# Designing a minibinder against a PqqD family protein

The target was a PqqD family protein from Ilumatobacter sp.

Target sequence: MSRGHDGVVTRGRTRRGSDVVWRAVPGFVTVASIDGTSVRASGSATAVWNLLPSADAEPIDVDEIVTRLAAEYRADEDEVRADTLRTLAAWEEIGCAVREP

Starting binder sequence: SIYEELEEFFDQIKTGETGTKIIDNVKITVKKENDPDDGGKPRYYVDYKHLKPNIEGVDPTEEFKSKKRAIKYALKAYELQTLPIEEEQ

Here is the predicted structure of the unmutated complex.
Amino acid sequence: MSRGHDGVVTRGRTRRGSDVVWRAVPGFVTVASIDGTSVRASGSATAVWNLLPSADAEPIDVDEIVTRLAAEYRADEDEVRADTLRTLAAWEEIGCAVREP
Amino acid sequence: SIYEELEEFFDQIKTGETGTKIIDNVKITVKKENDPDDGGKPRYYVDYKHLKPNIEGVDPTEEFKSKKRAIKYALKAYELQTLPIEEEQ
């Protein structure tokens, strides 16, 4: 049942998960939870990670991430949104990011 | 093992003090405290820094009530520094 919505654009607010470890190097970031495997992400995903608040901080709107990155890199907002959502989903699957409605 | 090195490091830190250990290219800093309002139960504040490359910024940190989980956090940080930092050829 599709309820509430055709215009559900933002998928809430996001932040880093608890007990997350990462290593940033030029060109990519690797993230992992204490008990899990790591995920390597490159390109704009590093920029997404740098904008995620820590687990105990106020989460950030996903739409704000998209707006800031599209402006900073002079990139197409729809492409940035798709990449950001895909990146966040991958990190959510392994517990490295958390989404709130 | 690295876990045993970390465990020994954690055990030598006195309550109220901060210790630092460098393992290869990872610096681990641990502050051990007791919470006097919670019966003096131990707390561990662990941060890590990968030194190669040395990237400026605030070191990641986490609070743990469990020594074992605090050690696992430090161990995971060590494990991430062993991953390749170059593209495959």

All structures and binding effects described here were predicted by computation, not measured in a laboratory.

## 1. K52->R/L80->M

According to the model, K52->R/L80->M greatly diminished binding relative to the starting design, which remained the reference, the best design so far. Binder loop residue K52 had made a backbone hydrogen bond to target R23, which arginine only grazed. In helix 2, methionine traded leucine's side-chain contact with target R23 for T30 and V31. Loosening the hold on R23 may have been costly.

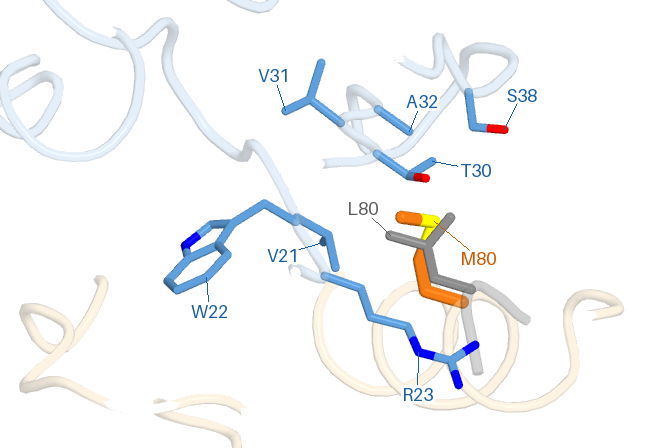
L80->M near target V21, W22, R23 and T30, with the old side chain gray, the new one orange and target residues blue. The close-ups each come from a single predicted structure, whose polar contacts are dashed; the text follows the consensus of the predictions, so the two can differ.

## 2. V58->S/F64->H

With V58->S/F64->H installed, the candidate was predicted to be a superior binder, and it became the reference. Loop residue V58 had lacked a steady contact, whereas S58 made a backbone hydrogen bond to target W22. H64 gave up phenylalanine's contact with target I34 and brushed D19.

Binder H50, K52 and P53 lost their contacts, but I55 met target R23, E56 formed a backbone-to-backbone hydrogen bond with target A24, and D59 formed a salt bridge with target R16. This new fit of the loop along a target strand plausibly explained the gain, though neither mutation was tested alone.

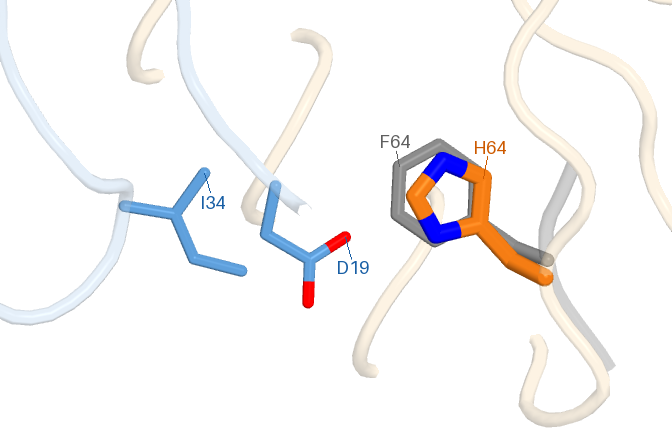
F64->H beside target D19 and I34.

## 3. K76->P/L83->Y

Set against the reference, K76->P/L83->Y was a far weaker predicted binder, with no reliable placement on the target. K76 had lain against target V21, S33 and I34 and hydrogen-bonded to the G36 backbone, while loop residue L83 had made a backbone hydrogen bond to target R23. Proline lacks lysine's reach and may also have distorted helix 2.

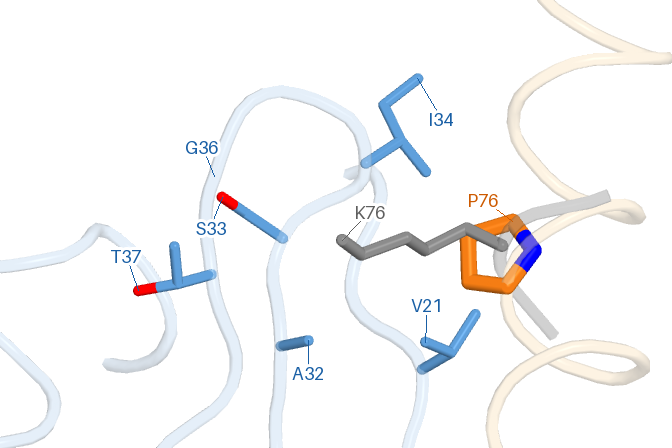
K76->P overlaid on the earlier pose, near target V21, S33, I34 and G36.

## 4. S58->A/I85->L

Against the reference, S58->A/I85->L likely lost on binding. Alanine dropped the hydrogen bond to target W22. That bond had used the backbone, so serine may have helped by shaping the loop. At loop position 85, leucine added target V25 and R40 to isoleucine's R23 and F28, but all these contacts were faint.

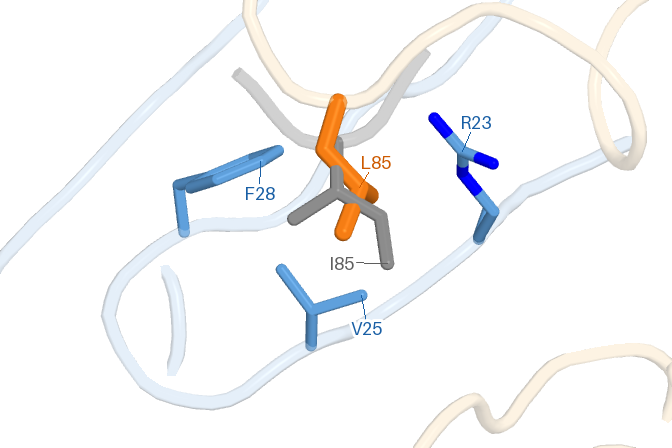
I85->L beside target R23, V25 and F28.

## 5. E56->D/P84->V

When E56->D/P84->V was modeled, the complex was severely destabilized and its arrangement became uncertain. Both original loop residues had hydrogen-bonded through their backbones, E56 to target A24 and P84 to target R23. Shortening the acid or removing proline's rigid ring may have changed the loop shapes that presented those bonds.

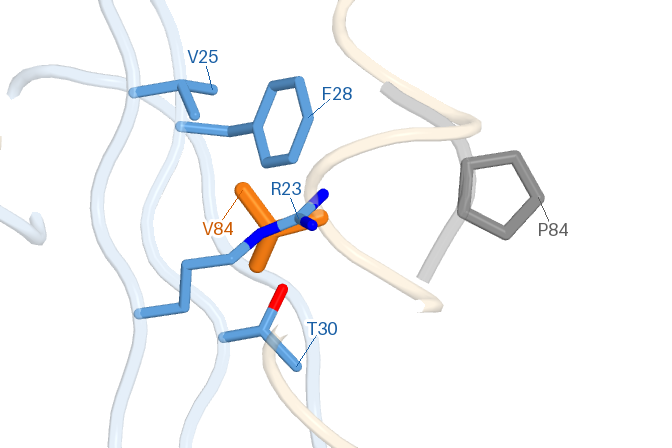
P84->V overlaid on the earlier pose, near target R23, V25, F28 and T30.

## 6. R69->A/L80->F

Following R69->A/L80->F, the target was predicted to be bound far worse than by the reference. In helix 2, R69 had formed salt bridges with target D19 and D35 and rested against I34, all of which alanine lost. F80 extended leucine's contacts to target V31, A32 and S38, yet binder D59 lost its hydrogen bond to target W22, and binder A77 left target V21. The ring's wider reach apparently could not offset the lost charge pairing, and may itself have caused crowding.

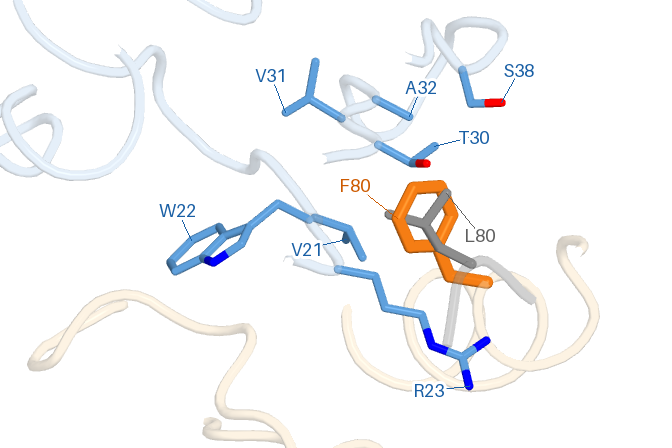
L80->F among target V21, W22, R23, T30, V31, A32 and S38.

## 7. L80->Y/E88->W

The model indicated that L80->Y/E88->W sharply diminished binding, and it found no dependable pose. L80 had nestled among target V21, W22, R23 and T30, and loop residue E88 had leaned against target R40. Either aromatic ring might have been too bulky, and tryptophan also removed an acid from beside an arginine.

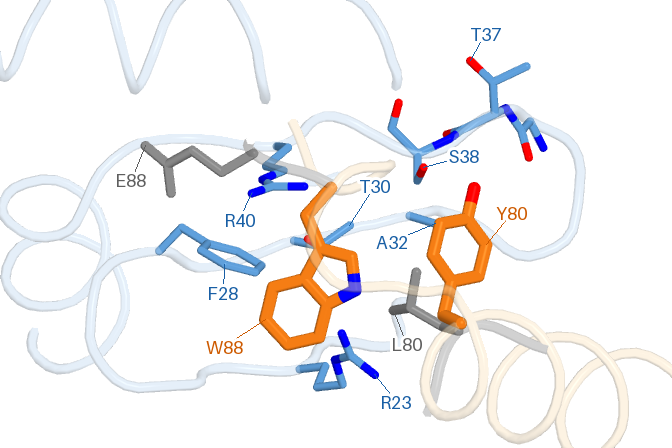
L80->Y/E88->W overlaid on the earlier pose, near target R23, F28, T30, S38 and R40.

## 8. A77->V/L83->M

With A77->V/L83->M installed, the candidate was expected to be an inferior binder. V77, in helix 2, still touched target V21, and M83 kept the backbone hydrogen bond to target R23. These unchanged contacts did not explain the decline.

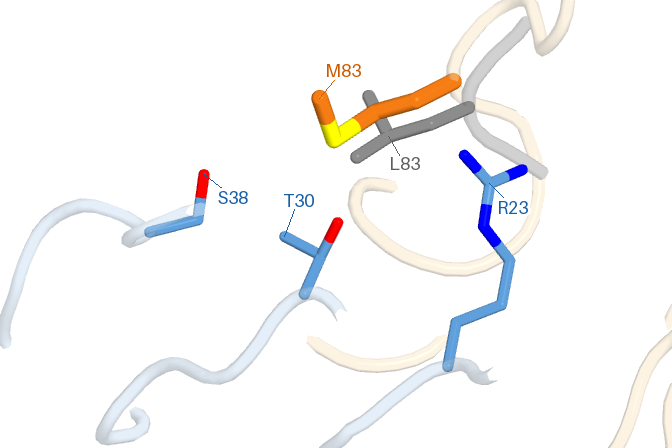
L83->M near target R23, T30 and S38.

## 9. K76->G/E88->A

The K76->G/E88->A candidate was a much weaker binder than the reference in the prediction. Glycine kept only a glancing contact with target V21, losing S33, I34 and the hydrogen bond to G36, while A88 touched target F28 instead of R40. As with proline, position 76 lost a long nonpolar stem and a polar tip, suggesting that lysine's combination suited this site.

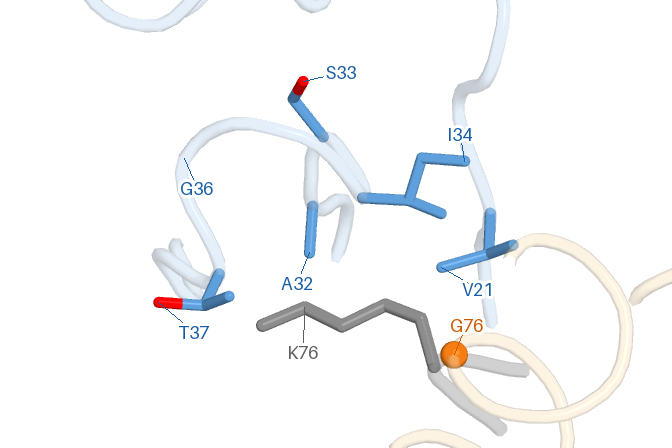
K76->G near target V21, S33, I34 and G36.

## 10. L80->E/E88->R

Compared with the reference, L80->E/E88->R likely lost heavily on binding, and the model could not place it with confidence. Glutamate would have put a charge where leucine met the nonpolar target residues V21 and W22, and R88 would have brought a like charge toward target R40. Either mismatch could have been responsible.

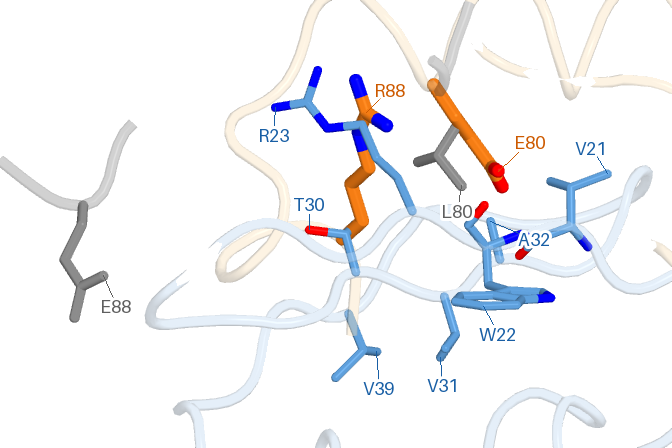
L80->E/E88->R overlaid on the earlier pose, near target V21, W22, R23 and T30.

## 11. Y73->D/E87->S

Modeling Y73->D/E87->S gave a greatly destabilized complex with no trustworthy pose. In helix 2, Y73 had covered target D19, V21 and I34. Aspartate removed that broad surface and probably repelled D19. In the terminal loop, serine could not reproduce the salt bridge between E87 and target R40.

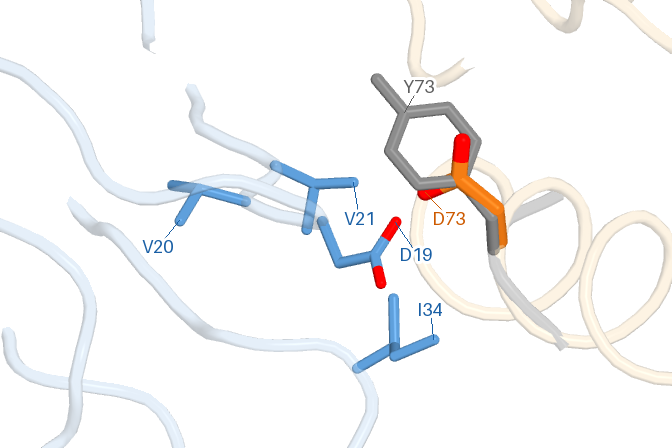
Y73->D overlaid on the earlier pose, beside target D19, V20, V21 and I34.

## 12. G57->L/E87->A

After G57->L/E87->A, predicted binding was far worse than for the reference. Loop residue G57 had skimmed target W22 and R23, and leucine skimmed only W22. Alanine lost the salt bridge to target R40. Binder K76 and I85 gained contacts, but D59, A77 and L80 lost their links to target W22, V21 and T30, respectively. The missing acid or the loss of glycine's flexibility may have unsettled the fit.

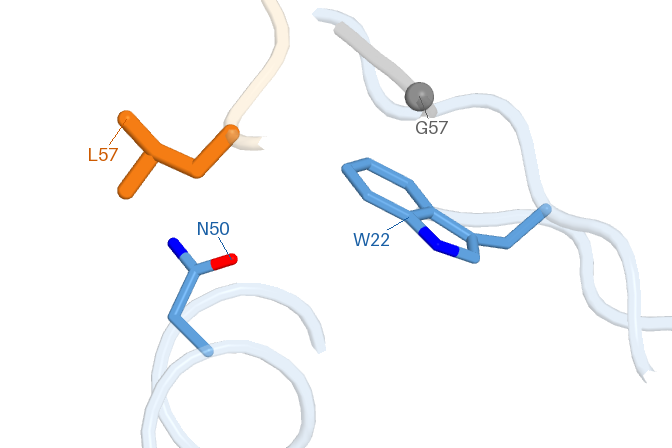
G57->L near target W22 and N50, with the old binder overlaid on the new pose.

## 13. E56->W/S58->W

By the model's account, E56->W/S58->W greatly diminished binding. W56 kept the backbone hydrogen bond with target A24 and added contact with W22, but W58 lost serine's hydrogen bond to that same target tryptophan. The pose shifted, suggesting that the loop could not accommodate both large rings in its earlier position.

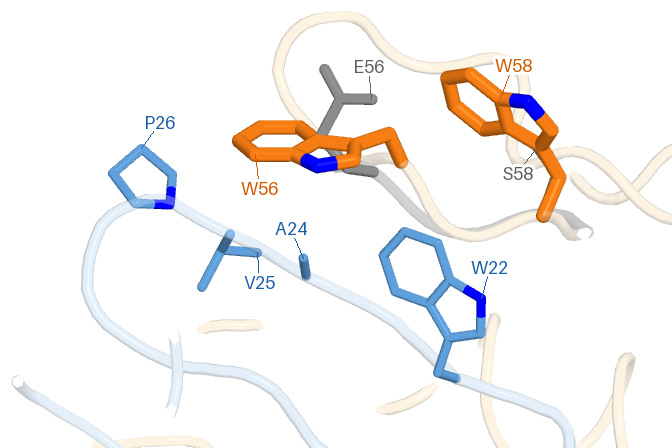
E56->W/S58->W near target W22, A24, V25 and P26.

## 14. Y73->W/E88->F

Carrying Y73->W/E88->F, the candidate was computed to be a markedly inferior binder. W73 touched target D19, V21 and I34, as tyrosine had, and binder D59 gained contact with target W22. F88 left target R40 for V25 and P26. Losing the acid near R40 was one possible cause, though the larger ring at 73 may also have fitted poorly.

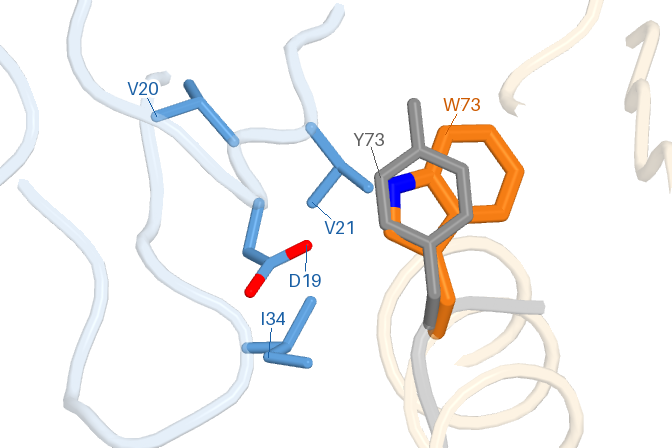
Y73->W beside target D19, V20, V21 and I34.

## 15. Y48->W/I55->Y

Relative to the reference, Y48->W/I55->Y was a far weaker predicted binder. In strand 3, Y48 had touched target V21 and hydrogen-bonded to the W22 backbone. Tryptophan touched both residues but lost the bond. In the loop, Y55 kept isoleucine's contacts with target R23 and V25 and added a hydrogen bond to R23, while binder E88 gained polar contacts with target R23 and T30. The decline despite these additions suggested that the hydroxyl of Y48 mattered, although Y55 could have shared the blame.

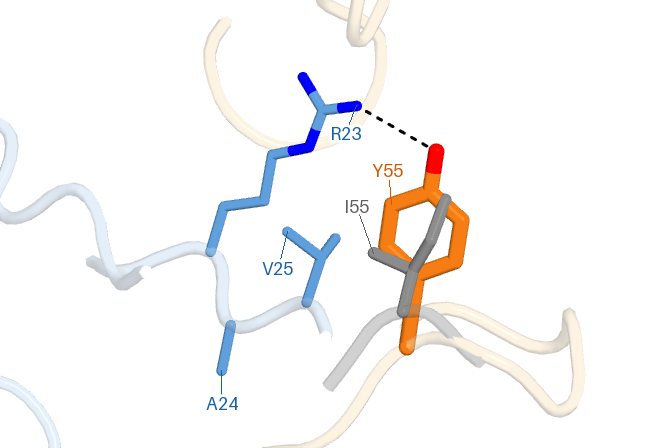
I55->Y beside target R23, A24 and V25.

## 16. L80->V/Q81->M

Against the reference, L80->V/Q81->M likely won on binding, and it became the new reference. Valine kept only target V21 from leucine's contacts. Next to it in helix 2, M81 stayed against target R23 but lost glutamine's hydrogen bond to the W22 backbone. Binder Y73 gained contact with target V20, and binder D59 lost its hydrogen bond to target W22.

Fewer contacts thus accompanied a better prediction. A compact residue at 80 may have let the helix settle, or methionine may have suited the nonpolar stem of R23, but the two effects were not separated.

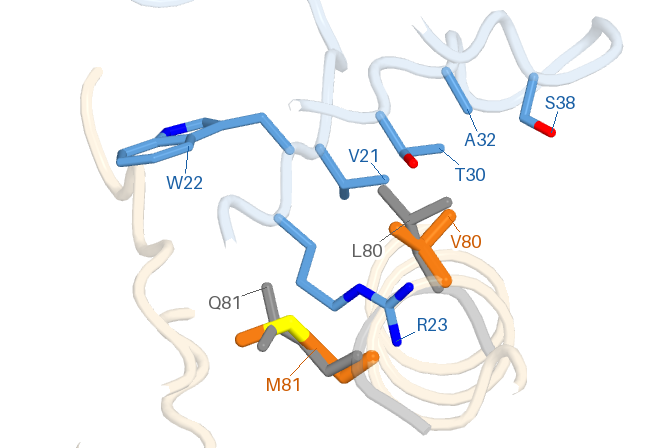
L80->V/Q81->M near target V21, W22, R23 and T30.

## 17. N54->M/E56->K

When N54->M/E56->K was modeled, the complex was destabilized relative to the new reference. Methionine lost the light contacts of loop residue N54 with target A24, V25 and P26. K56 lost close contact with target W22 and the backbone hydrogen bond with A24, and binder S58 lost its bond to W22. Although binder P84 gained a backbone hydrogen bond to target R23, the loop's looser fit along the strand probably counted for more.

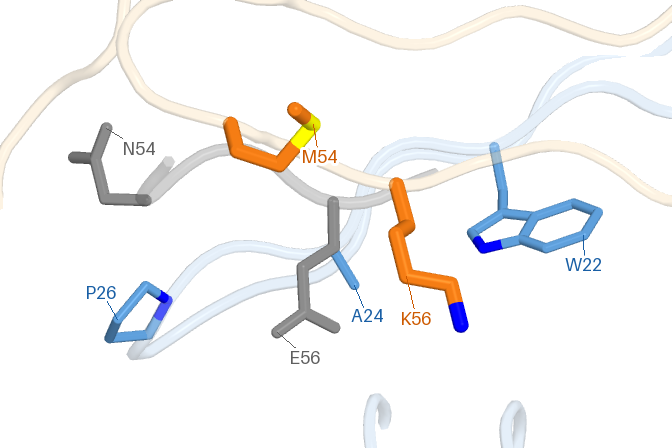
N54->M/E56->K near target W22, A24 and P26.

## The final design and what the target wants

The best design was candidate 16, which carried V58->S/F64->H/L80->V/Q81->M. It was predicted to bind far better than the starting design, with a confidently modeled interface.

Final binder sequence: SIYEELEEFFDQIKTGETGTKIIDNVKITVKKENDPDDGGKPRYYVDYKHLKPNIEGSDPTEEHKSKKRAIKYALKAYEVMTLPIEEEQ

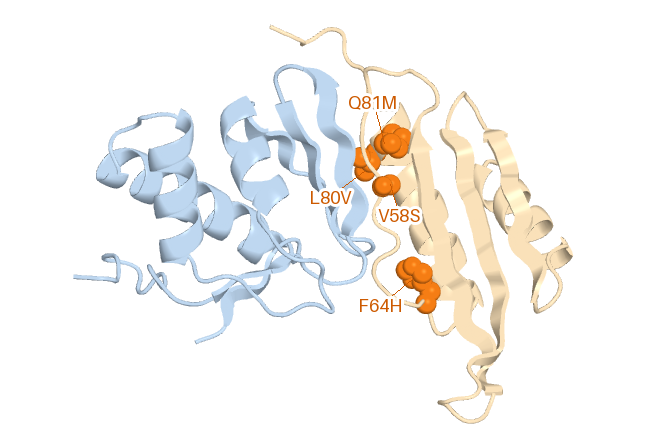
The final complex, with the target pale blue, the binder pale orange and the side chains that differ from the start as orange spheres.

The predictions favored a binder that followed the target strand from V20 to V25 and engaged its backbone. Binder Y48 and S58 hydrogen-bonded to target W22, E56 to A24, Y73 to V20 and L83 to R23. Around target V21, the favored side chains were tyrosines at 48 and 73, a long lysine at 76 that also reached I34 and G36, and small nonpolar residues at 77 and 80. Nonpolar I55, M81 and I85 covered target R23 and V25.

At the edges, the predictions favored complementary polar groups: binder R69 and K72 near the target's acidic D19 and D35, and H64 hydrogen-bonded to D19. Glutamates at 87 and 88 also seemed worth keeping, although the final design held target R40 through a backbone hydrogen bond from E87.

Because mutations came in pairs, these preferences remained inferences. The predictions argued against long, aromatic or charged replacements at 80, bulky additions at 55 to 58, replacing either tyrosine, and stripping the side chains from 69 or 76. They favored well-fitted side chains and preserved backbone hydrogen bonds over simply touching more of the target.